Student: The target is a STAS/SEC14 domain-containing protein from Chloroflexota: MGCEISWYIPGRVVKAEFSGDINLQEAEAASELATQFIQSGEPPLVHLLADATKLERFPTNLNLLNRSASKHLWQPKLGWTIVISTNSTTRFISGIITQVARVRFRMFPTYSEGLNFLADQDSTLRDIIANMSTVATE

The starting design is a 74-residue minibinder: MSQSEIVILIALFVLFSGVNRAKHEGVLTKEEYDRVIKALEEMEKNLGEDSIELVKNFSKYLKKVYEEYEEKNQ

The predicted pose of the binder on its target:
Amino acid sequence: MGCEISWYIPGRVVKAEFSGDINLQEAEAASELATQFIQSGEPPLVHLLADATKLERFPTNLNLLNRSASKHLWQPKLGWTIVISTNSTTRFISGIITQVARVRFRMFPTYSEGLNFLADQDSTLRDIIANMSTVATE
Amino acid sequence: MSQSEIVILIALFVLFSGVNRAKHEGVLTKEEYDRVIKALEEMEKNLGEDSIELVKNFSKYLKKVYEEYEEKNQ
């Protein structure tokens, strides 16, 4: 039970919550399920919020990951991928990634920062996210 | 595994997917390749030794991907 896939915002934002040790088979299953959520979501874009704060181990073979566990990343309906990790290098890595123009990808230490970024990028989510921030953080 | 290594692995995985998509779509340019290489160099300068090897392995693979792409598009 290393990954749980659900709607964070129904039809609009998929949540992938990782915990413990994730092996390649679990990453593949997560990618397949995330793909199904993205495909069933509302056009034009379905965003992905990946919570890595409880993740303890991730596969290190990038070739195998790309071949087996990247299906969701190829979906035309996929909007932003936002990864939440409290590690101190998160902001540094996020700054570097912004230099690569083809990838809608950011990392943030908190849900609040990630959701605020998403509201800035997709104005149709602004009111929904503002209501979640009022309830969740206060 | 350290949380720093996990963050780097996830970032490399997403970048790798992006490069492979650009290659598949026939739009992988030298400028895009150079930006990714520069990003990887910046990571190497600022990461601990436990993480540098992951970035170096990805850099080797990315070079191979780009060389194959260039050969097909000559």

Where do they meet?

Tutor: The binder's first helix lies along a largely hydrophobic target surface that includes Phe58, Leu62, Leu73, Ile93 and Phe105. Its second helix covers target Ile96 and Val100. All structures and changes in binding here are computed, not measured.

Student: Take R21K. Binder Arg21, in the first helix, touches target Trp74 and hydrogen-bonds to the Leu73 backbone.

Tutor: Predicted affinity is about the same, so the parent sequence stays. Lysine still touches Trp74 but loses the hydrogen bond, which apparently matters little.

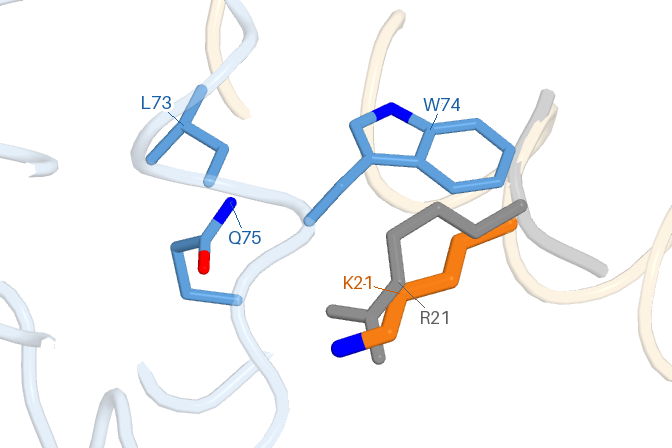
R21K near target Leu73 and Trp74, with the old side chain gray, the new one orange and target residues blue. Here and below, any dashes link polar atoms that lie close in one sampled model; the text goes by what most predictions agree on, which may be fewer bonds.

Student: What about M1Q with S17F? The binder's terminal Met1 rests on target Arg57, and its first-helix Ser17 on Leu73.

Tutor: Predicted affinity is higher, and this mutant becomes the parent sequence. Gln1 adds a hydrogen bond to the target's Phe58 backbone. Phe17 reaches target Leu73, Trp74 and Val103, plausibly covering hydrophobic surface that serine left open, though this pair alone cannot assign credit.

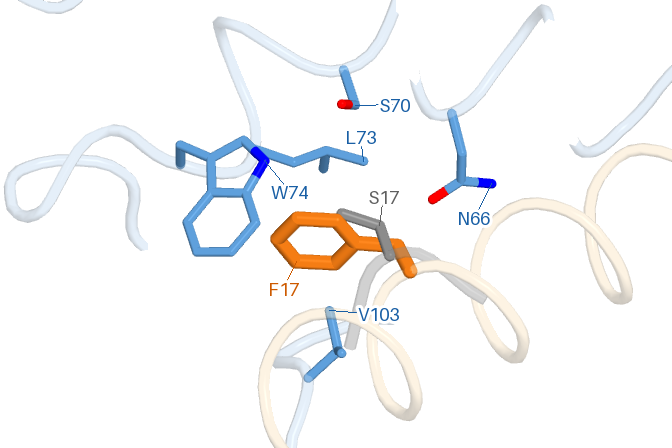
S17F beside target Leu73, Trp74 and Val103.

Student: And S4A with F17L? Binder Ser4 hydrogen-bonds to target Asn87, and Phe17 sits against that hydrophobic patch.

Tutor: This mutant has lower predicted affinity. Ala4 cannot make the bond, while Leu17 touches the same patch but may fill it less well than a ring. Either could contribute.

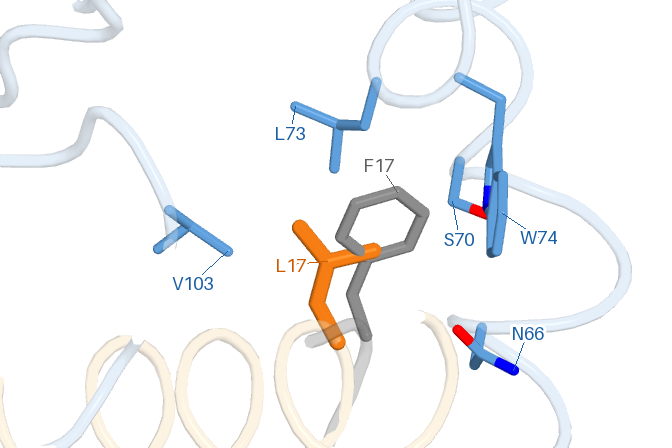
F17L among target Leu73, Trp74 and Val103.

Student: Suppose we combine F13W, F17R and E42V. Binder Phe13 lies against target Leu65, Asn66, Ser70 and Leu73, Phe17 on its patch, and second-helix Glu42 on Ile96.

Tutor: Predicted affinity is much lower. Trp13 shifts toward target Phe58 and His72, Arg17 loses Val103, and Val42 adds Phe92. Extra bulk at 13 and a charge on the hydrophobic patch are both plausible causes.

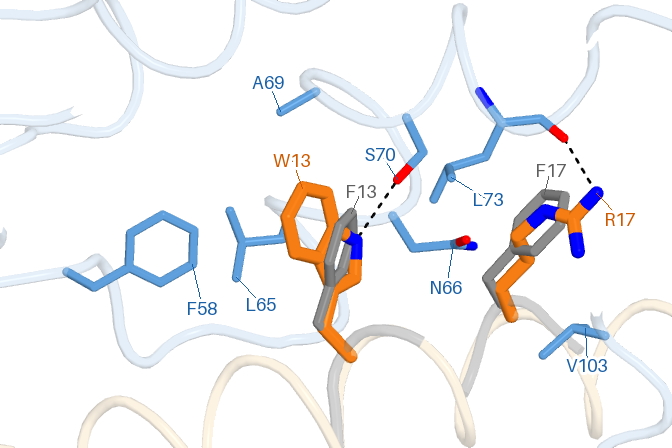
F13W and F17R near target Phe58, Leu65, Ser70 and Leu73.

Student: How about I10E, N20R and Y61F? Binder Ile10 contacts target Phe58, Val83 and Phe105. Binder Asn20 and third-helix Tyr61 hydrogen-bond to target Asn66 and Asn63, respectively.

Tutor: Predicted affinity is far lower, and the binder cannot be placed reliably, so there are no new contacts to interpret. Burying a carboxylate among hydrophobic residues is the likeliest problem, but the other mutations may share the blame.

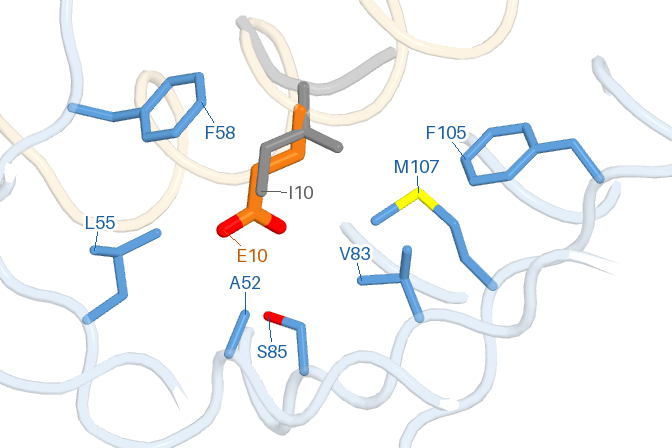
I10E with target Phe58, Val83 and Phe105.

Student: What of S4Q with F16V? Binder Ser4 bonds to target Asn87, and first-helix Phe16 covers Leu62, Asn63 and Asn66.

Tutor: There is little change in predicted affinity, and neither mutation is kept. Gln4 touches target Thr89, and Val16 retains only Asn66. Neither the serine's bond nor the full ring seems essential.

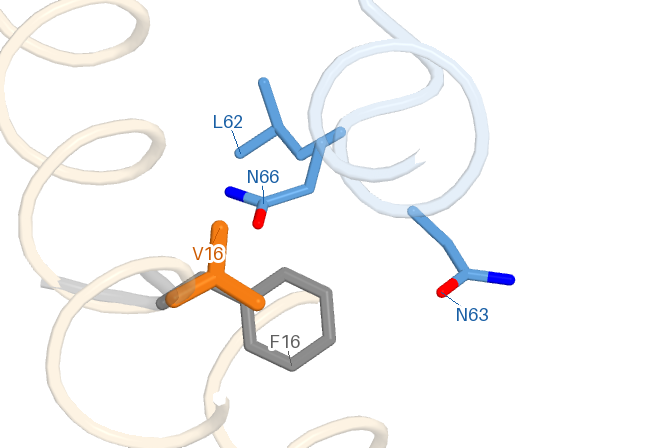
F16V beside target Leu62, Asn63 and Asn66.

Student: And G18S alone? Gly18, in the binder's first helix, only grazes target Val103.

Tutor: Predicted affinity comes out higher, so Ser18 joins the parent sequence. It rests against target Ala101 and hydrogen-bonds to the Arg102 backbone. A small polar side chain seems to suit this loop's available backbone groups, and replacing glycine may also steady the helix.

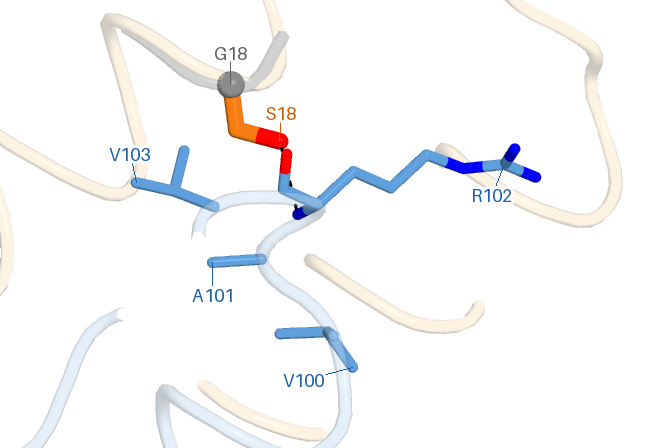
G18S beside target Ala101, Arg102 and Val103.

Student: Consider S4T, V36I and N46G. Binder Ser4 now only skims target Asn87 and Thr89. In the second helix, Val36 touches target Val100, and Asn46 touches Phe92.

Tutor: Together they give higher predicted affinity, and all three are carried forward. Thr4 hydrogen-bonds to Asn87 and leans on Thr89, Ile36 stays on Val100, and Gly46 largely leaves Phe92. Threonine's hydroxyl and methyl may suit its neighbours, but its contribution isn't isolated.

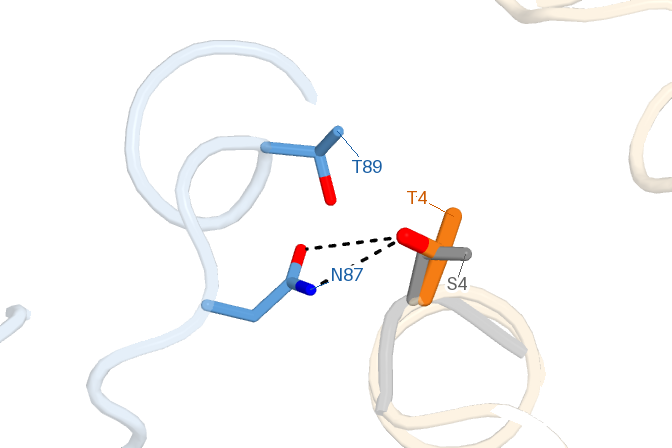
S4T beside target Asn87 and Thr89.

Student: What happens with L15D and F16S? Binder Leu15 nestles against target Ile97, Val100 and Ala101, and Phe16 against Leu62, Asn63 and Asn66.

Tutor: Predicted affinity is lower by a wide margin. Asp15 keeps only Ile97, and Ser16 only a hydrogen bond to Asn66. That bond probably cannot repay the lost hydrophobic cover and the charge placed beside nonpolar residues.

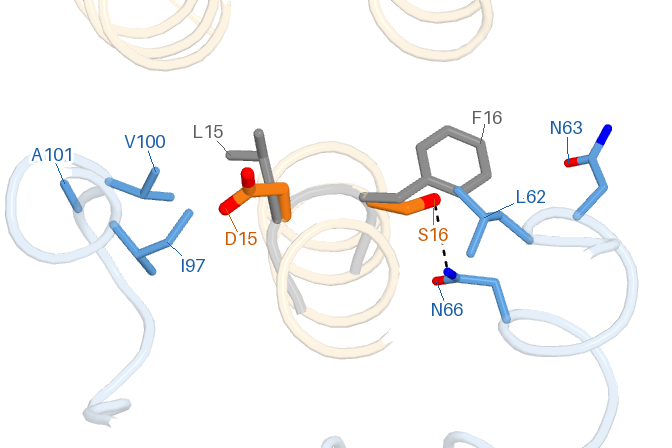
L15D and F16S near target Leu62, Asn66, Ile97 and Val100.

Student: And H24K with Y61D? Binder His24, late in the first helix, touches target Trp74, while Tyr61 lies against Asn63 and hydrogen-bonds to it.

Tutor: Predicted affinity hardly moves, leaving the parent sequence in place. Lys24 still touches Trp74, and Asp61 makes no lasting contact. These outlying positions appear tolerant, which also makes Y61F a weaker suspect in the earlier triple mutant.

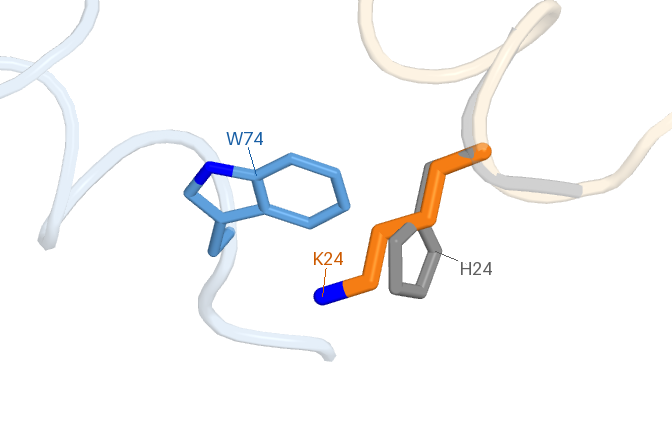
H24K beside target Trp74.

Student: Take Q1M with E42K. Binder Gln1 touches target Arg57 and bonds to the Phe58 backbone, and Glu42 rests on Ile96.

Tutor: Predicted affinity is essentially unchanged. Met1 lies against Arg57 and Phe58, while Lys42 only brushes Ile96 and its neighbours. Tolerating a charge reversal suggests that position 42 contributes little.

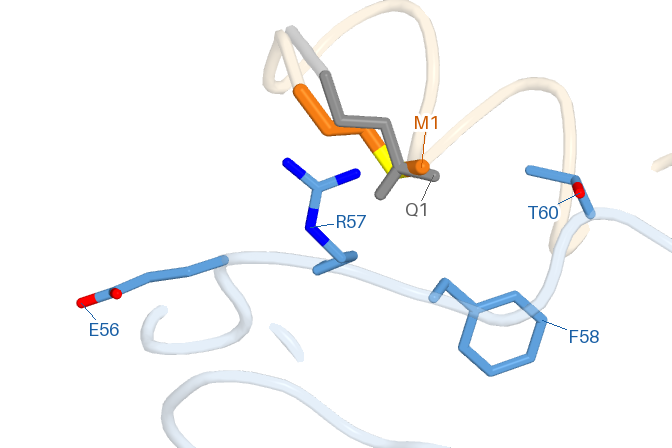
Q1M near target Arg57 and Phe58.

Student: What if Q1M comes with F16Q and G46N? Binder Gln1 has those same contacts, Phe16 covers target Leu62, Asn63 and Asn66, and Gly46 hardly reaches Phe92.

Tutor: Here predicted affinity is much lower. Met1 keeps Arg57, Gln16 loses Asn63, and Asn46 finds no stable partner. Binder Glu44 newly reaches target Thr60 and Asn61, hinting at a shifted fit. Since valine was tolerated at 16, glutamine's polarity may be the trouble, though G46N could contribute.

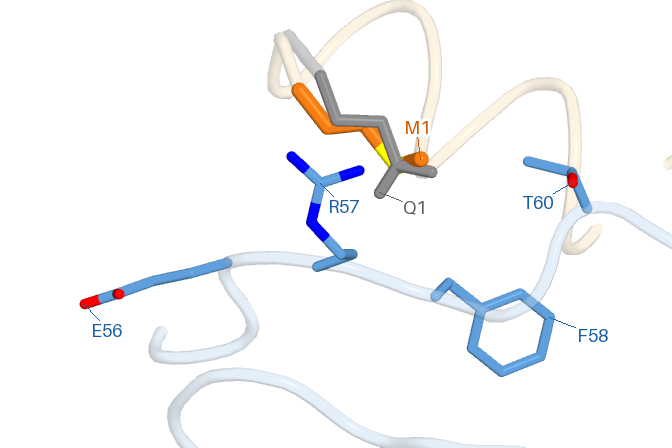
Q1M with target Glu56, Arg57, Phe58 and Thr60.

Student: How does L12Y fare? Leu12, in the binder's first helix, contacts target Leu62.

Tutor: This one mutation leaves predicted affinity far lower. Tyr12 still touches Leu62, but binder Ile6, Leu15 and Tyr61 lose contacts with target Phe58, Val100 and Asn63, respectively. The larger ring probably disturbs how the helix seats.

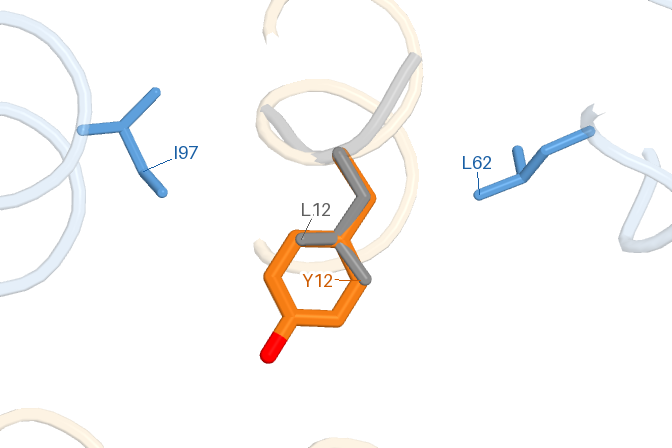
L12Y near target Leu62 and Ile97.

Student: And Q1Y, M43I and G46M? Binder Gln1 meets target Arg57 and Phe58, second-helix Met43 lies on Ile96 and Ile97, and Gly46 is near Phe92.

Tutor: The result is a much lower predicted affinity. Tyr1 contacts target Glu56, Arg57 and Thr60, Ile43 loses Ile97, and Met46 reaches Thr89, Phe92 and Ile93. Meanwhile the first helix loses packing, so the added bulk may displace it.

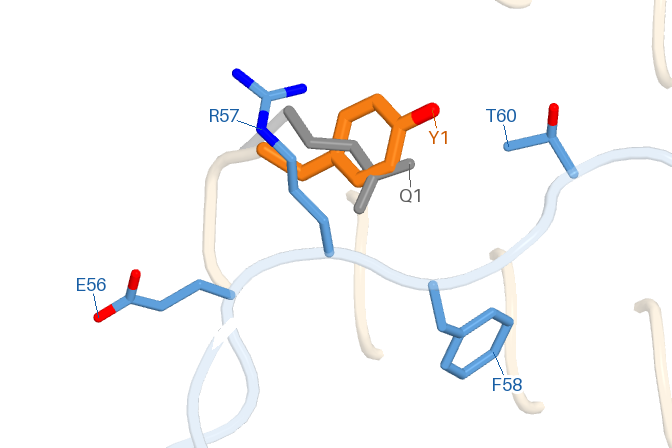
Q1Y near target Glu56, Arg57 and Thr60.

Student: What about V14A with M43Q? Binder Val14 touches target Val103 and Phe105, and Met43 touches Ile96 and Ile97.

Tutor: Predicted affinity is lower. Ala14 loses Val103, and Gln43 leaves both isoleucines for target Phe92 and Gly95. Each mutation gives up hydrophobic packing, so either could be responsible.

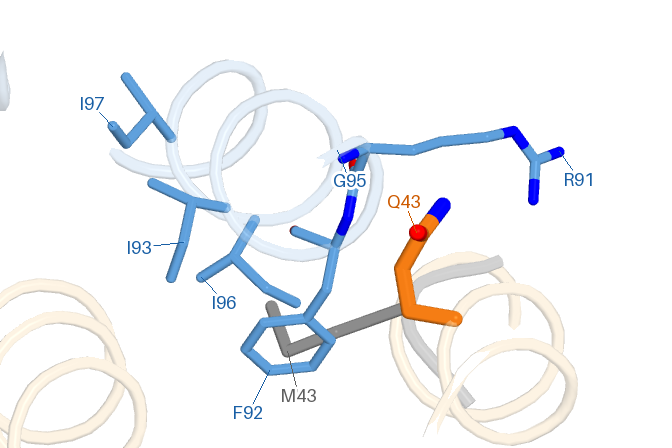
M43Q near target Phe92, Gly95, Ile96 and Ile97.

Student: And Q1M by itself, replacing the binder glutamine that meets target Arg57 and the Phe58 backbone?

Tutor: Predicted affinity stays about level, so Gln1 remains. Methionine touches both residues without the hydrogen bond. This suggests that S17F supplied the earlier gain when paired with M1Q.

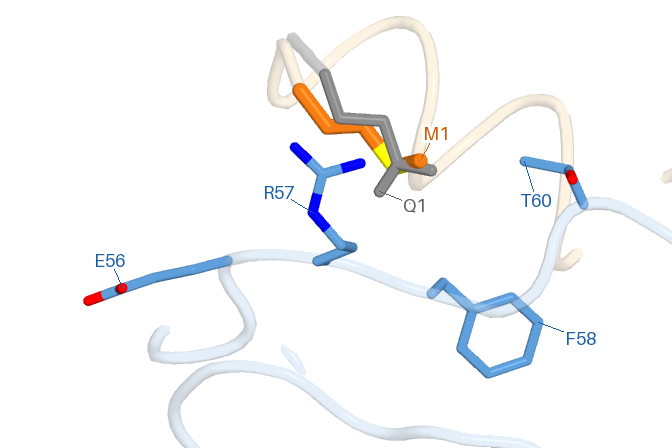
Q1M beside target Arg57 and Phe58.

Student: Consider A11G, F17Y and R35D. Binder Ala11 touches target Ile97, Phe17 covers Leu73, Trp74 and Val103, and second-helix Arg35 sits near the similarly charged Arg102.

Tutor: No clear change in predicted affinity results, and the parent sequence stands. Gly11 nearly loses Ile97, Tyr17 keeps the ring's packing and bonds to the Leu73 backbone, and Asp35 removes the like-charge pairing. Either ring seems acceptable at 17, although gains and losses could be cancelling.

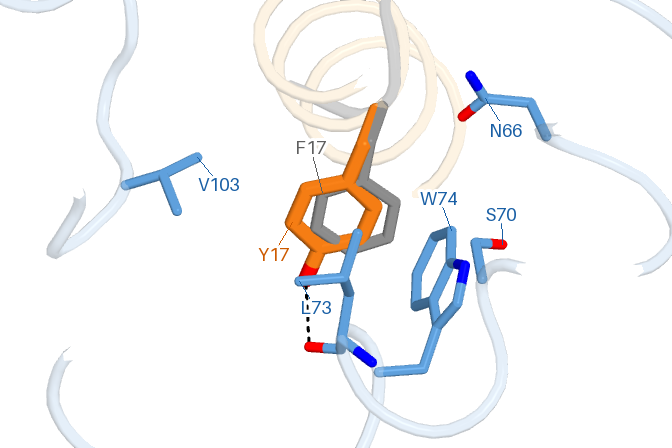
F17Y among target Leu73, Trp74 and Val103.

Student: What about V14I, F16Q and E42K? Binder Val14 contacts target Val103 and Phe105, Phe16 covers Leu62, Asn63 and Asn66, and Glu42 touches Ile96.

Tutor: Predicted affinity is sharply lower. Ile14 adds target Leu73, Gln16 loses Asn63, and Lys42 has no persistent contact. Binder Glu44 moves onto target Thr60 and Asn61, as in the other F16Q mutant. That recurrence points toward glutamine, without clearing V14I.

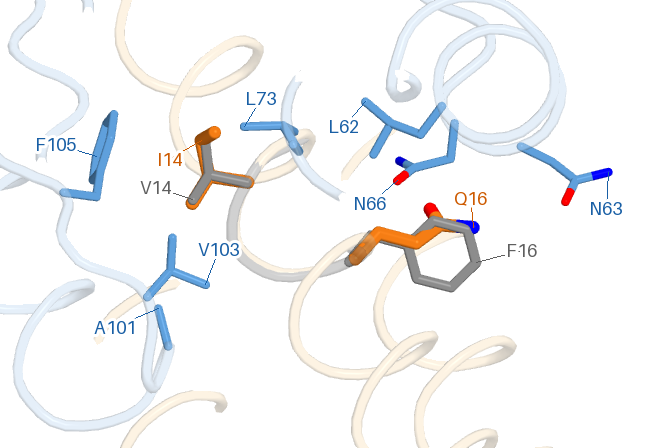
V14I and F16Q near target Leu62, Asn66, Leu73 and Val103.

Student: Which design is best overall?

Tutor: The one carrying M1Q, S4T, S17F, G18S, V36I and N46G, with a confidently modelled interface and much higher predicted affinity than the start: QSQTEIVILIALFVLFFSVNRAKHEGVLTKEEYDRIIKALEEMEKGLGEDSIELVKNFSKYLKKVYEEYEEKNQ

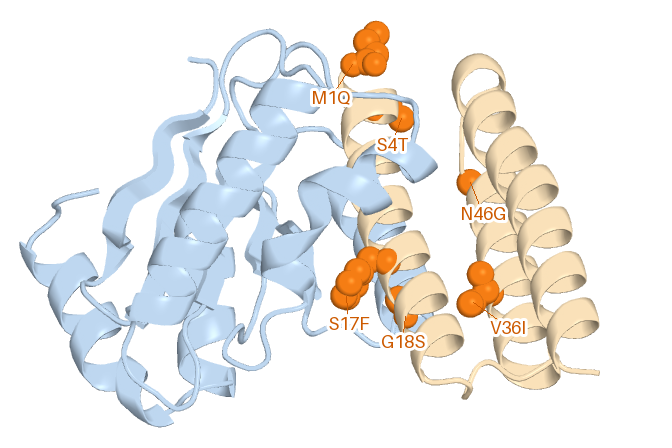
The final complex, with the target pale blue, the binder pale orange and side chains that differ from the start as orange spheres.

Student: So what does this target want from a binder?

Tutor: The predictions favor a closely fitted hydrophobic face on the first helix: binder Ile10, Leu12, Phe13, Val14 and Leu15, a nonpolar residue at 16, and an aromatic ring at 17 against target Leu73, Trp74 and Val103. Binder Met43 supports it by covering target Ile96 and Ile97.

At the edges, they favor small hydroxyl side chains: binder Ser18 toward the target's Arg102 backbone and, less certainly, Thr4 toward Asn87. Binder positions 1, 21, 24, 42 and 61 tolerate some change.

They disfavor tyrosine at 12 and, judging from combined mutations, charges at 10, 15 or 17, polar residues at 16 or 43, and extra bulk at 13 or 46.